Scientist: How does an antibody grip a surface crowded with charged and polar side chains that water already satisfies? That is the problem at this site on a DUF3263 domain-containing protein from Streptomycetaceae.

The target sequence is: MTAAAPDPDAPDPDASAPDALDSGASDPGASAPDAALSDQERAVLAVERQSWPGPGAKERAIRERLGMSPVRYFQLLNALLDDRRALEEDPVTVNRLRRVREARRDRR

The starting antibody Fv is: VH: QVQLVQSGAEVKKPGASVKVSCKASGYTFTFHLIHWVRQAPGQGLEWMGYIDPDDGHTKYNEKFKGKATMTSDTSASTAYMELSSLRSDDTAVYYCARFSVSSYSGLAYWGQGTTVTVSS VL: DIVMTQSPSTLSASVGDRVTITCKASQSVLSWFAWYQQKPGKAPKLLISDASKLLSGVPSRFSGSGSGTEFTLTISSLQPDDFATYFCQQIGKMPLTFGQGTKLEIK

Here is the predicted structure of the unmutated complex.
Amino acid sequence: MTAAAPDPDAPDPDASAPDALDSGASDPGASAPDAALSDQERAVLAVERQSWPGPGAKERAIRERLGMSPVRYFQLLNALLDDRRALEEDPVTVNRLRRVREARRDRR
Amino acid sequence: QVQLVQSGAEVKKPGASVKVSCKASGYTFTFHLIHWVRQAPGQGLEWMGYIDPDDGHTKYNEKFKGKATMTSDTSASTAYMELSSLRSDDTAVYYCARFSVSSYSGLAYWGQGTTVTVSS
Amino acid sequence: DIVMTQSPSTLSASVGDRVTITCKASQSVLSWFAWYQQKPGKAPKLLISDASKLLSGVPSRFSGSGSGTEFTLTISSLQPDDFATYFCQQIGKMPLTFGQGTKLEIK
């Protein structure tokens, strides 16, 4: 008999590499288009690198881990998918999500 | 810079209600949750819940369901918490707080706290 | 609910001492864990997120370690400004829960 399922709100344990921690980051409100991703942008990619049991669990994690509204999260994610800096930092995640977005746009 | 400014201290009698405000500035109010945390005199911190100002979604600690009601007014960039049917053990400092974006987690921005005193 | 148990409840120490505060979770929270400092009459101040990441502006004498169920906060050389109450917090599972606090007093 398998033990009880893990907490459905917990992300998979494969946490991303440490973000650029404490690089003078305060909450800037909006990301500058500089050479490096902001801590917030890296956090969005880190959530996308994880595997989620369903969209409800992901939305709860966005609110509960990042303290961010899902609308804001997906605004950032969509902008990141078109951002060369994000592609350079995490090409696997970005290319996968571009394919998902392209497939959704092609359903007509 | 992110700033959370709360309403002033309140003295109430048992059975009354109180509505504490938390005005946010320095960021887009609808982008981030507002958490509420209480601290009874000489005691530790208790998480009460959060509100998502974007759509009004709330999550309550079960201990405070029926006691606390969290709302927000996006045009005023203000979160509210109403406590109903006050009792003496509701005497506490009530904080609003917000996560940092420079870390994965943690309440980095706090209001100054609102002291609610319930006495007969 | 995940119960967070801090030890010791009160710690007396002198300037220059190394002090360690521990926090145990009743179930694993991975690294979804934070430390706060609170002085009388003031809101808590976030020191450490993700168990070990120091926030900007926090002195390097503070460090955090641990994962899963056991976490430590260490102050390597205690300064007068460090006498305060310290709280741990888990954010791995709702409801969010804090430890009961550790009051660090001057000896």

Colleague: All structures and binding effects here are computed rather than measured. Numbering is sequential along each chain. The antibody mainly covers target Arg63 to Arg72, spanning two helical segments and the loop between them.

Scientist: Is the variant with aspartate in place of heavy Leu33 a stronger binder?

Colleague: No, it is predicted to be far weaker. This CDR-H1 leucine rests against target Arg63 and Gly67, with a backbone hydrogen bond to Gly67. The variant has no reliable pose, but I infer that this spot prefers nonpolar bulk despite the nearby arginine. Leucine stays.

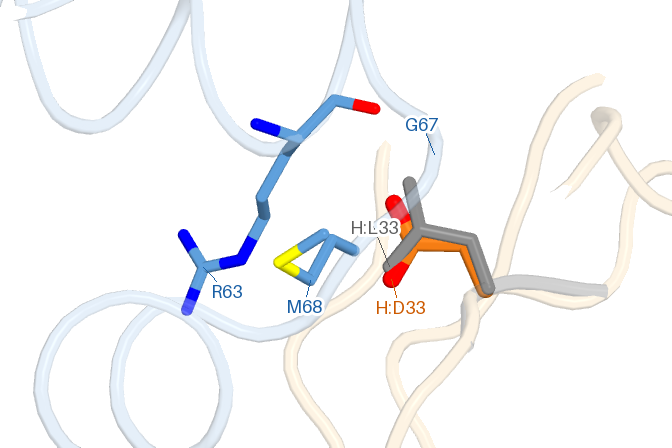
Aspartate (orange) in place of heavy Leu33 (gray), with target Arg63, Gly67 and Met68 (blue). Only one of the repeated predictions is pictured each time, with dashes for its possible hydrogen bonds; the discussion ignores those that don't recur across predictions.

Scientist: If I introduce isoleucine in place of heavy Asp52 and proline in place of light Lys93, does binding go down?

Colleague: Yes, predicted binding drops sharply, so neither is kept. Asp52, in CDR-H2, forms a salt bridge with target Arg63 and touches Ser69, while Lys93, in CDR-L3, has no consistent contact. Isoleucine cannot make that bridge, though proline might also distort its own loop.

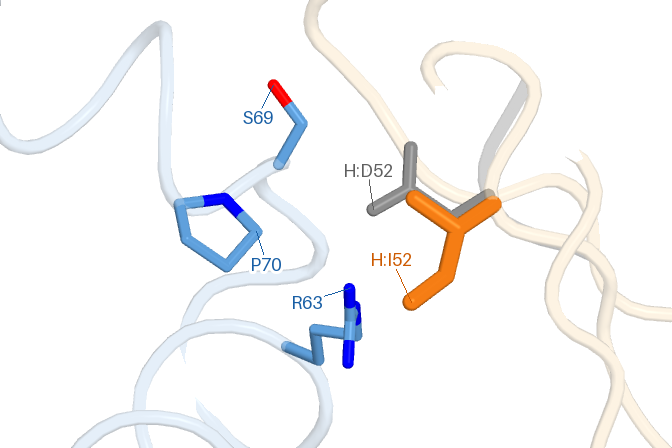
Isoleucine in place of heavy Asp52, with target Arg63, Ser69 and Pro70.

Scientist: Which binds more tightly, the starting design or a variant with isoleucine in place of heavy Leu33 and threonine in place of heavy Val101?

Colleague: The variant is predicted to, and it becomes the best design so far. Isoleucine keeps leucine's contacts and adds target Met68. Threonine, in CDR-H3, keeps target Gln40 and adds Pro11. Isoleucine's branching may fit the target loop better, and threonine's hydroxyl may suit polar surroundings, but the pose moves and neither replacement can be credited alone.

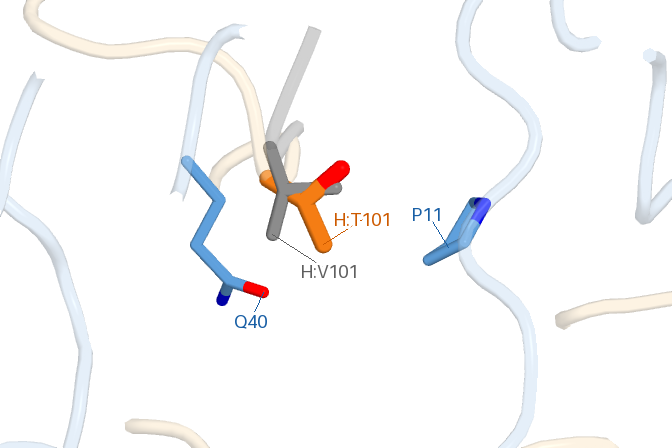
Threonine in place of heavy Val101, with target Pro11 and Gln40.

Scientist: Does serine in place of heavy Ile33 leave binding intact?

Colleague: No, it severely impairs modelled binding. Serine could still offer the backbone hydrogen bond, but is probably too small and polar to replace isoleucine against target Arg63, Gly67 and Met68.

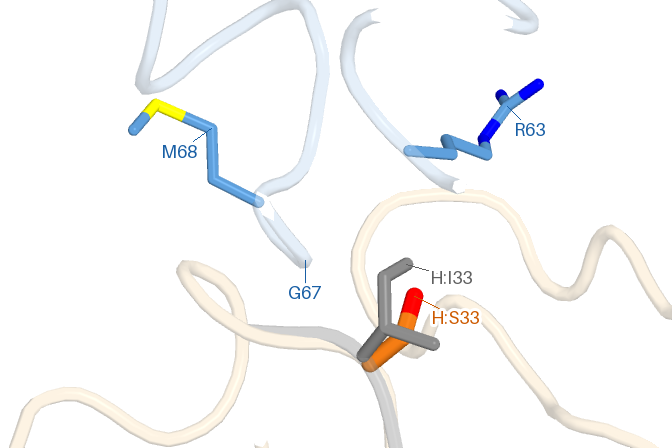
Serine in place of heavy Ile33, with target Arg63, Gly67 and Met68.

Scientist: What is glutamine in place of heavy Tyr50 likely to do to binding?

Colleague: It is expected to diminish it greatly. In the best design so far, this CDR-H2 tyrosine lies against target Arg63 and Glu64 and hydrogen-bonds to Glu64. Glutamine can form hydrogen bonds too, so the missing broad ring may be the problem.

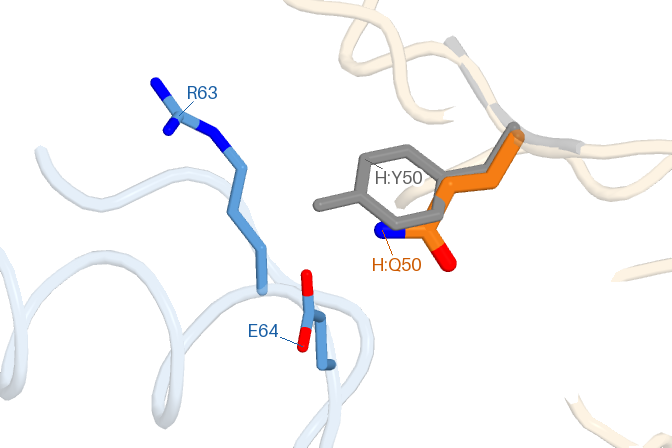
Glutamine in place of heavy Tyr50, with target Arg63 and Glu64.

Scientist: How does leucine in place of heavy Asp54 alter recognition of the target?

Colleague: Predicted recognition becomes much worse. This CDR-H2 aspartate touches target Ser69 and Val71. Leucine might seem a natural partner for valine, but no dependable pose emerges, and the contacts don't explain the loss.

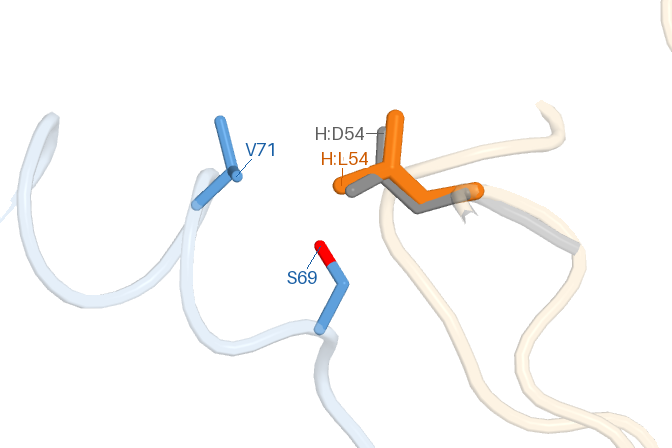
Leucine in place of heavy Asp54, with target Ser69 and Val71.

Scientist: Does asparagine in place of heavy Tyr50 make a stronger binder?

Colleague: No, a far weaker one in the prediction. Shorter than glutamine and also lacking a ring, asparagine presumably cannot cover target Arg63 and Glu64 as tyrosine does.

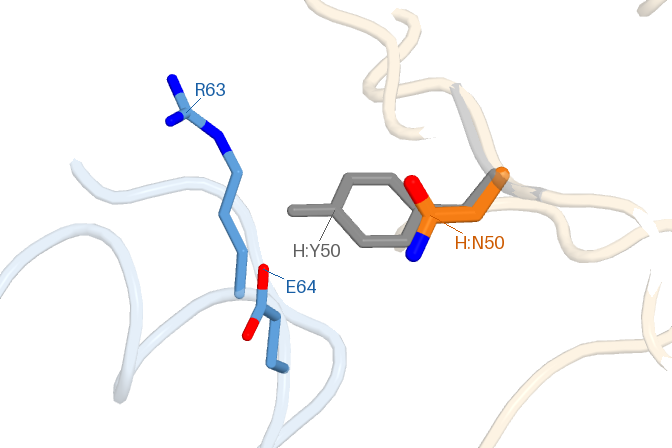
Asparagine in place of heavy Tyr50, with target Arg63 and Glu64.

Scientist: With asparagine in place of heavy Phe31 and glycine in place of heavy Ser102, does binding go down?

Colleague: Yes, computed binding drops. Phe31, in CDR-H1, leans on target Arg72 and shares a backbone hydrogen bond with Ser69. Ser102, in CDR-H3, touches target Asp39. Losing the ring against arginine could hurt, as could loosening the loop with glycine.

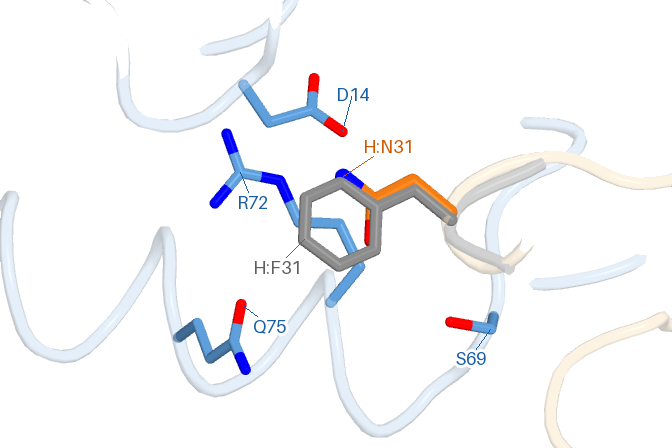
Asparagine in place of heavy Phe31, with target Ser69, Arg72 and Gln75.

Scientist: Take proline in place of heavy Asp52 and phenylalanine in place of light Leu55. Which binds more tightly, that variant or the best design so far?

Colleague: The best design so far, by a wide predicted margin. Proline removes the charge that pairs with target Arg63 and constrains the backbone. Light Leu55, in CDR-L2, has no persistent target contact, so I suspect the heavy replacement, although it isn't isolated.

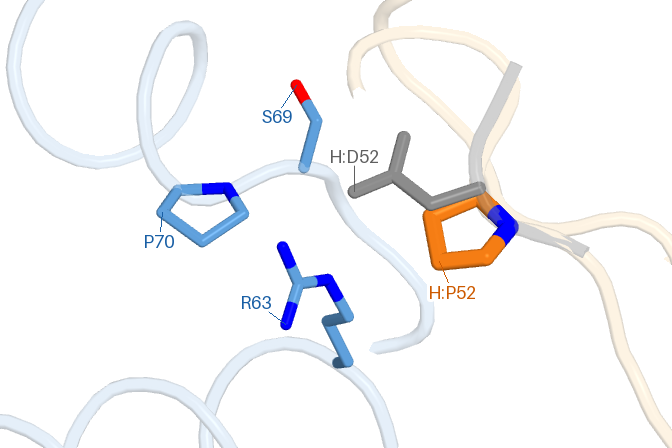
Proline in place of heavy Asp52, with target Arg63, Ser69 and Pro70.

Scientist: Does histidine in place of heavy Tyr50 leave binding intact?

Colleague: No, predicted binding is badly impaired. Histidine is aromatic, but its smaller, more polar ring may offer too little surface to target Arg63 and Glu64.

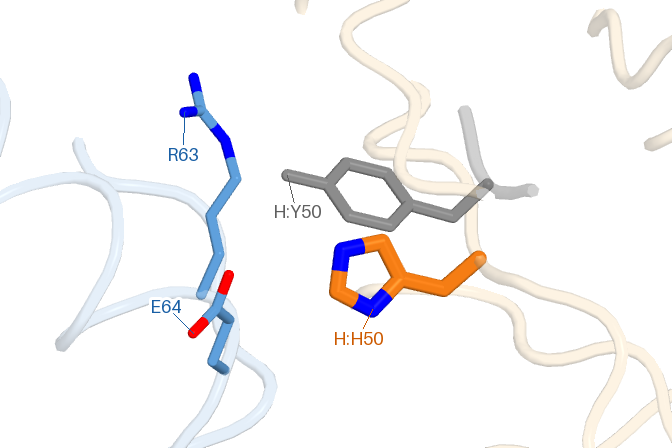
Histidine in place of heavy Tyr50, with target Arg63 and Glu64.

Scientist: What are histidine in place of heavy Phe31 and tryptophan in place of heavy Thr101 likely to do together?

Colleague: They are expected to diminish binding. Histidine may sit less well against target Arg72, or tryptophan may crowd the space where threonine meets target Pro11 and Gln40. The pose is uncertain, and the two effects can't be separated.

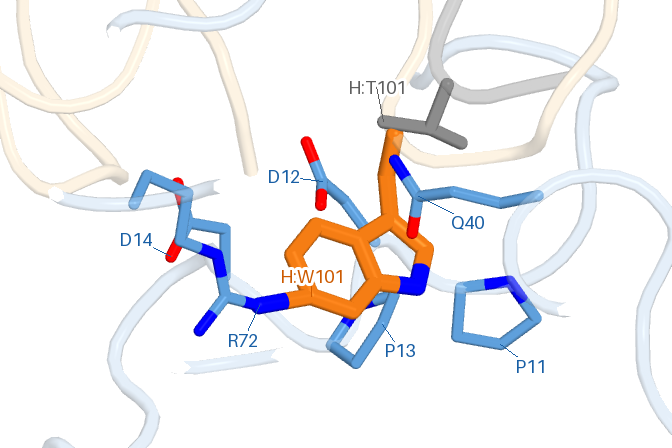
Tryptophan in place of heavy Thr101, with target Pro11, Asp12, Gln40 and Arg72.

Scientist: How does asparagine in place of heavy Ile33 alter recognition?

Colleague: Modelled recognition worsens greatly. Asparagine is closer to isoleucine in size than serine is, which suggests that the contact with target Arg63, Gly67 and Met68 needs nonpolar character as well as bulk.

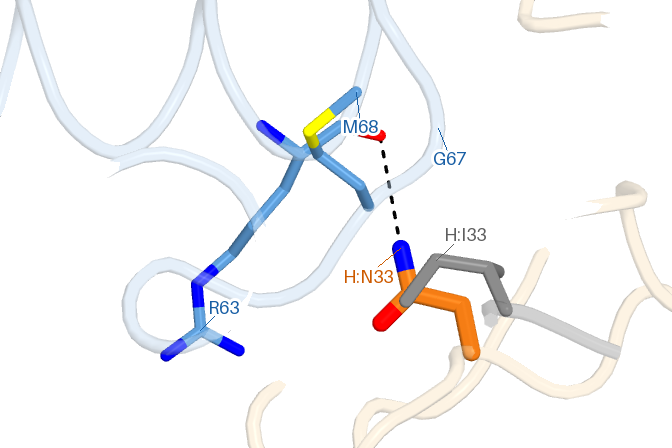
Asparagine in place of heavy Ile33, with target Arg63, Gly67 and Met68.

Scientist: Is the variant with lysine in place of heavy Tyr50 a stronger binder?

Colleague: No, it is predicted to be much weaker. Lysine could in principle pair with target Glu64, but it gives up the ring and may be repelled by neighbouring Arg63. Tyrosine stays.

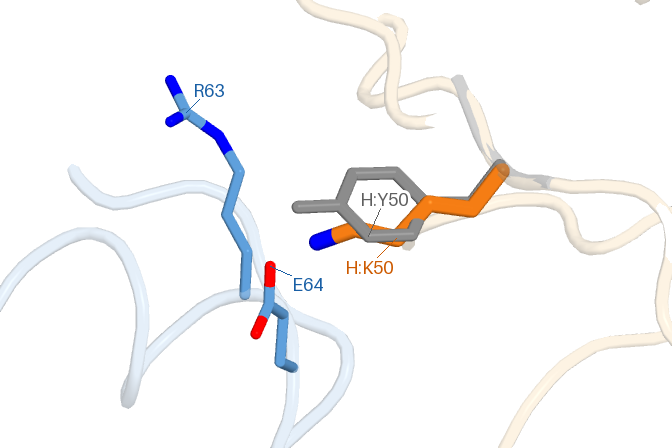
Lysine in place of heavy Tyr50, with target Arg63 and Glu64.

Scientist: So if I introduce lysine in place of heavy Ala108, does binding go down?

Colleague: No, computed binding holds about steady. Neither residue at this CDR-H3 position consistently reaches the target. The pose moves, letting heavy Ser100 and Thr101 hydrogen-bond to target Asp22 and heavy Val2 touch target Gly24. Those contacts bring no clear gain, so alanine stays.

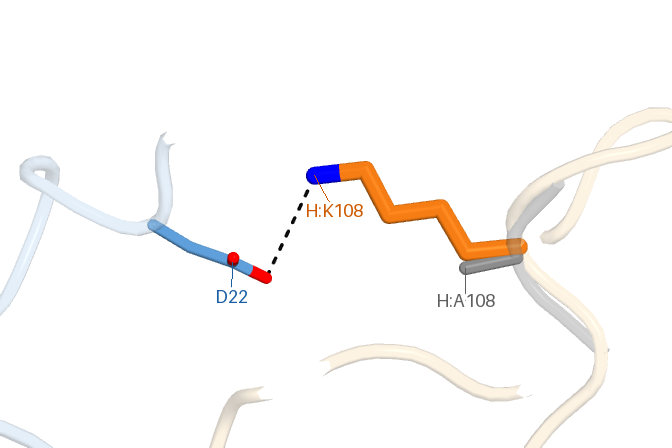
Lysine in place of heavy Ala108, with target Asp22.

Scientist: Compare tyrosine in place of heavy Phe31 with the best design so far. Which binds more tightly?

Colleague: The tyrosine variant is predicted to, and it is carried forward. In a shifted pose, it keeps the contact with target Arg72 and the backbone bond to Ser69, and adds a hydrogen bond to Gln75. Retaining the ring while adding a hydroxyl plausibly suits this polar patch.

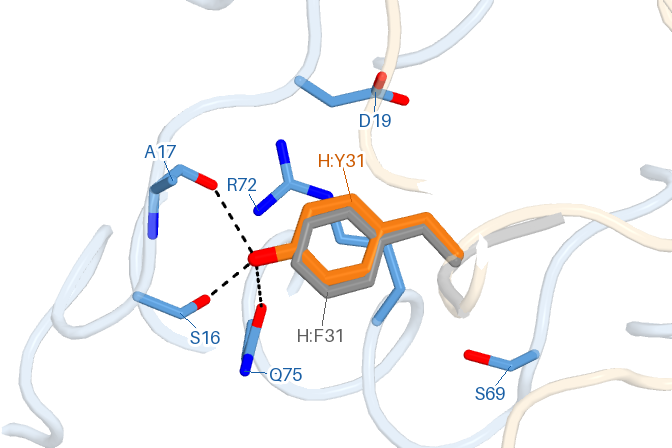
Tyrosine in place of heavy Phe31, with target Ser69, Arg72 and Gln75.

Scientist: Does tryptophan in place of heavy Tyr50 leave binding intact?

Colleague: Yes, predicted binding is essentially untouched. The pose adjusts, and tryptophan still covers target Arg63 and Glu64, though without the hydrogen bond. I infer that a large aromatic face matters more than that bond. With no gain, tyrosine is retained.

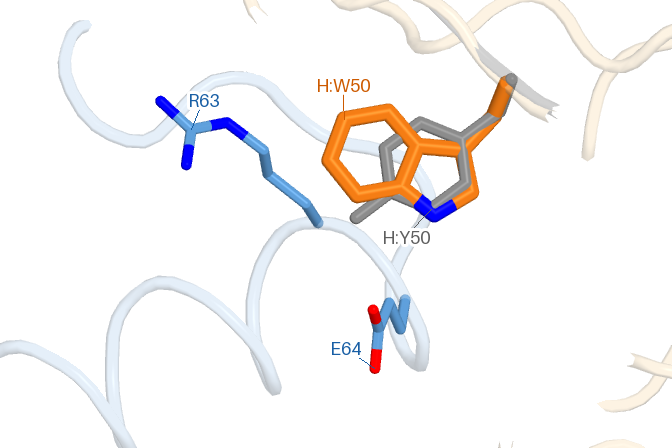
Tryptophan in place of heavy Tyr50, with target Arg63 and Glu64.

Scientist: How does arginine in place of light Trp32 alter recognition?

Colleague: Predicted recognition improves, and the replacement is kept. Both side chains at this CDR-L1 position lie against target Arg65, but arginine brings like charges close together. Arginines can stack, and the pose does change, yet the contacts don't clearly explain the gain.

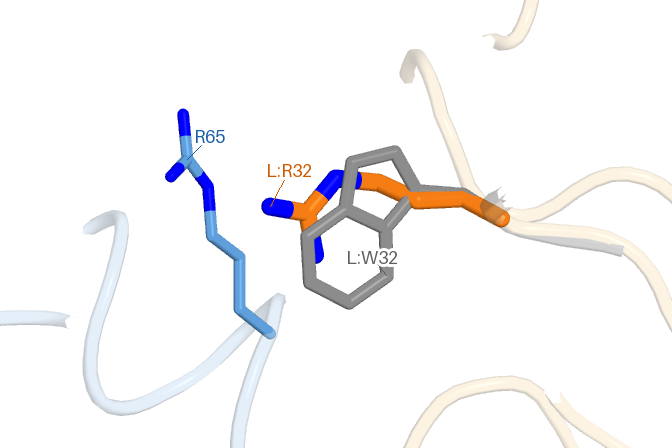
Arginine in place of light Trp32, with target Arg65.

Scientist: Which design comes out best overall?

Colleague: The one carrying heavy Tyr31, Ile33 and Thr101 with light Arg32. It is predicted to bind far better than the start, with moderate confidence in its interface. In this complex, heavy Arg98 forms a salt bridge with target Asp12, while the bond from heavy Tyr31 to target Gln75 no longer appears.

Its sequence is: VH: QVQLVQSGAEVKKPGASVKVSCKASGYTFTYHIIHWVRQAPGQGLEWMGYIDPDDGHTKYNEKFKGKATMTSDTSASTAYMELSSLRSDDTAVYYCARFSTSSYSGLAYWGQGTTVTVSS VL: DIVMTQSPSTLSASVGDRVTITCKASQSVLSRFAWYQQKPGKAPKLLISDASKLLSGVPSRFSGSGSGTEFTLTISSLQPDDFATYFCQQIGKMPLTFGQGTKLEIK

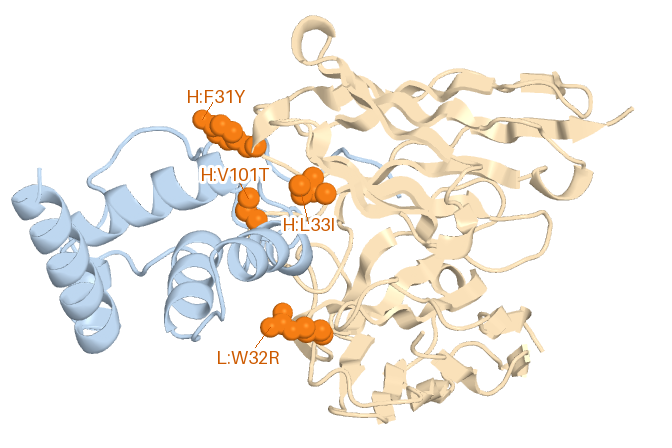
The final complex, with the target pale blue, the binder pale orange and side chains that differ from the start as orange spheres.

Scientist: So what does this target want from a binder?

Colleague: The predictions favor surrounding target Arg63 with both nonpolar surface and negative charge. That means a branched hydrophobic residue at heavy 33, tyrosine or tryptophan at heavy 50, and salt bridges from heavy Asp52 and Asp55, although neither aspartate's contribution is isolated. They also favor keeping heavy Asp54 beside target Ser69, with heavy Tyr31 against target Arg72 and light Arg32 against target Arg65. Heavy Thr101, near target Gln40, has support only as part of a pair.

They argue against small polar or acidic residues at heavy 33, against amides, histidine or lysine at heavy 50, and against trading heavy Asp52 or Asp54 for nonpolar side chains.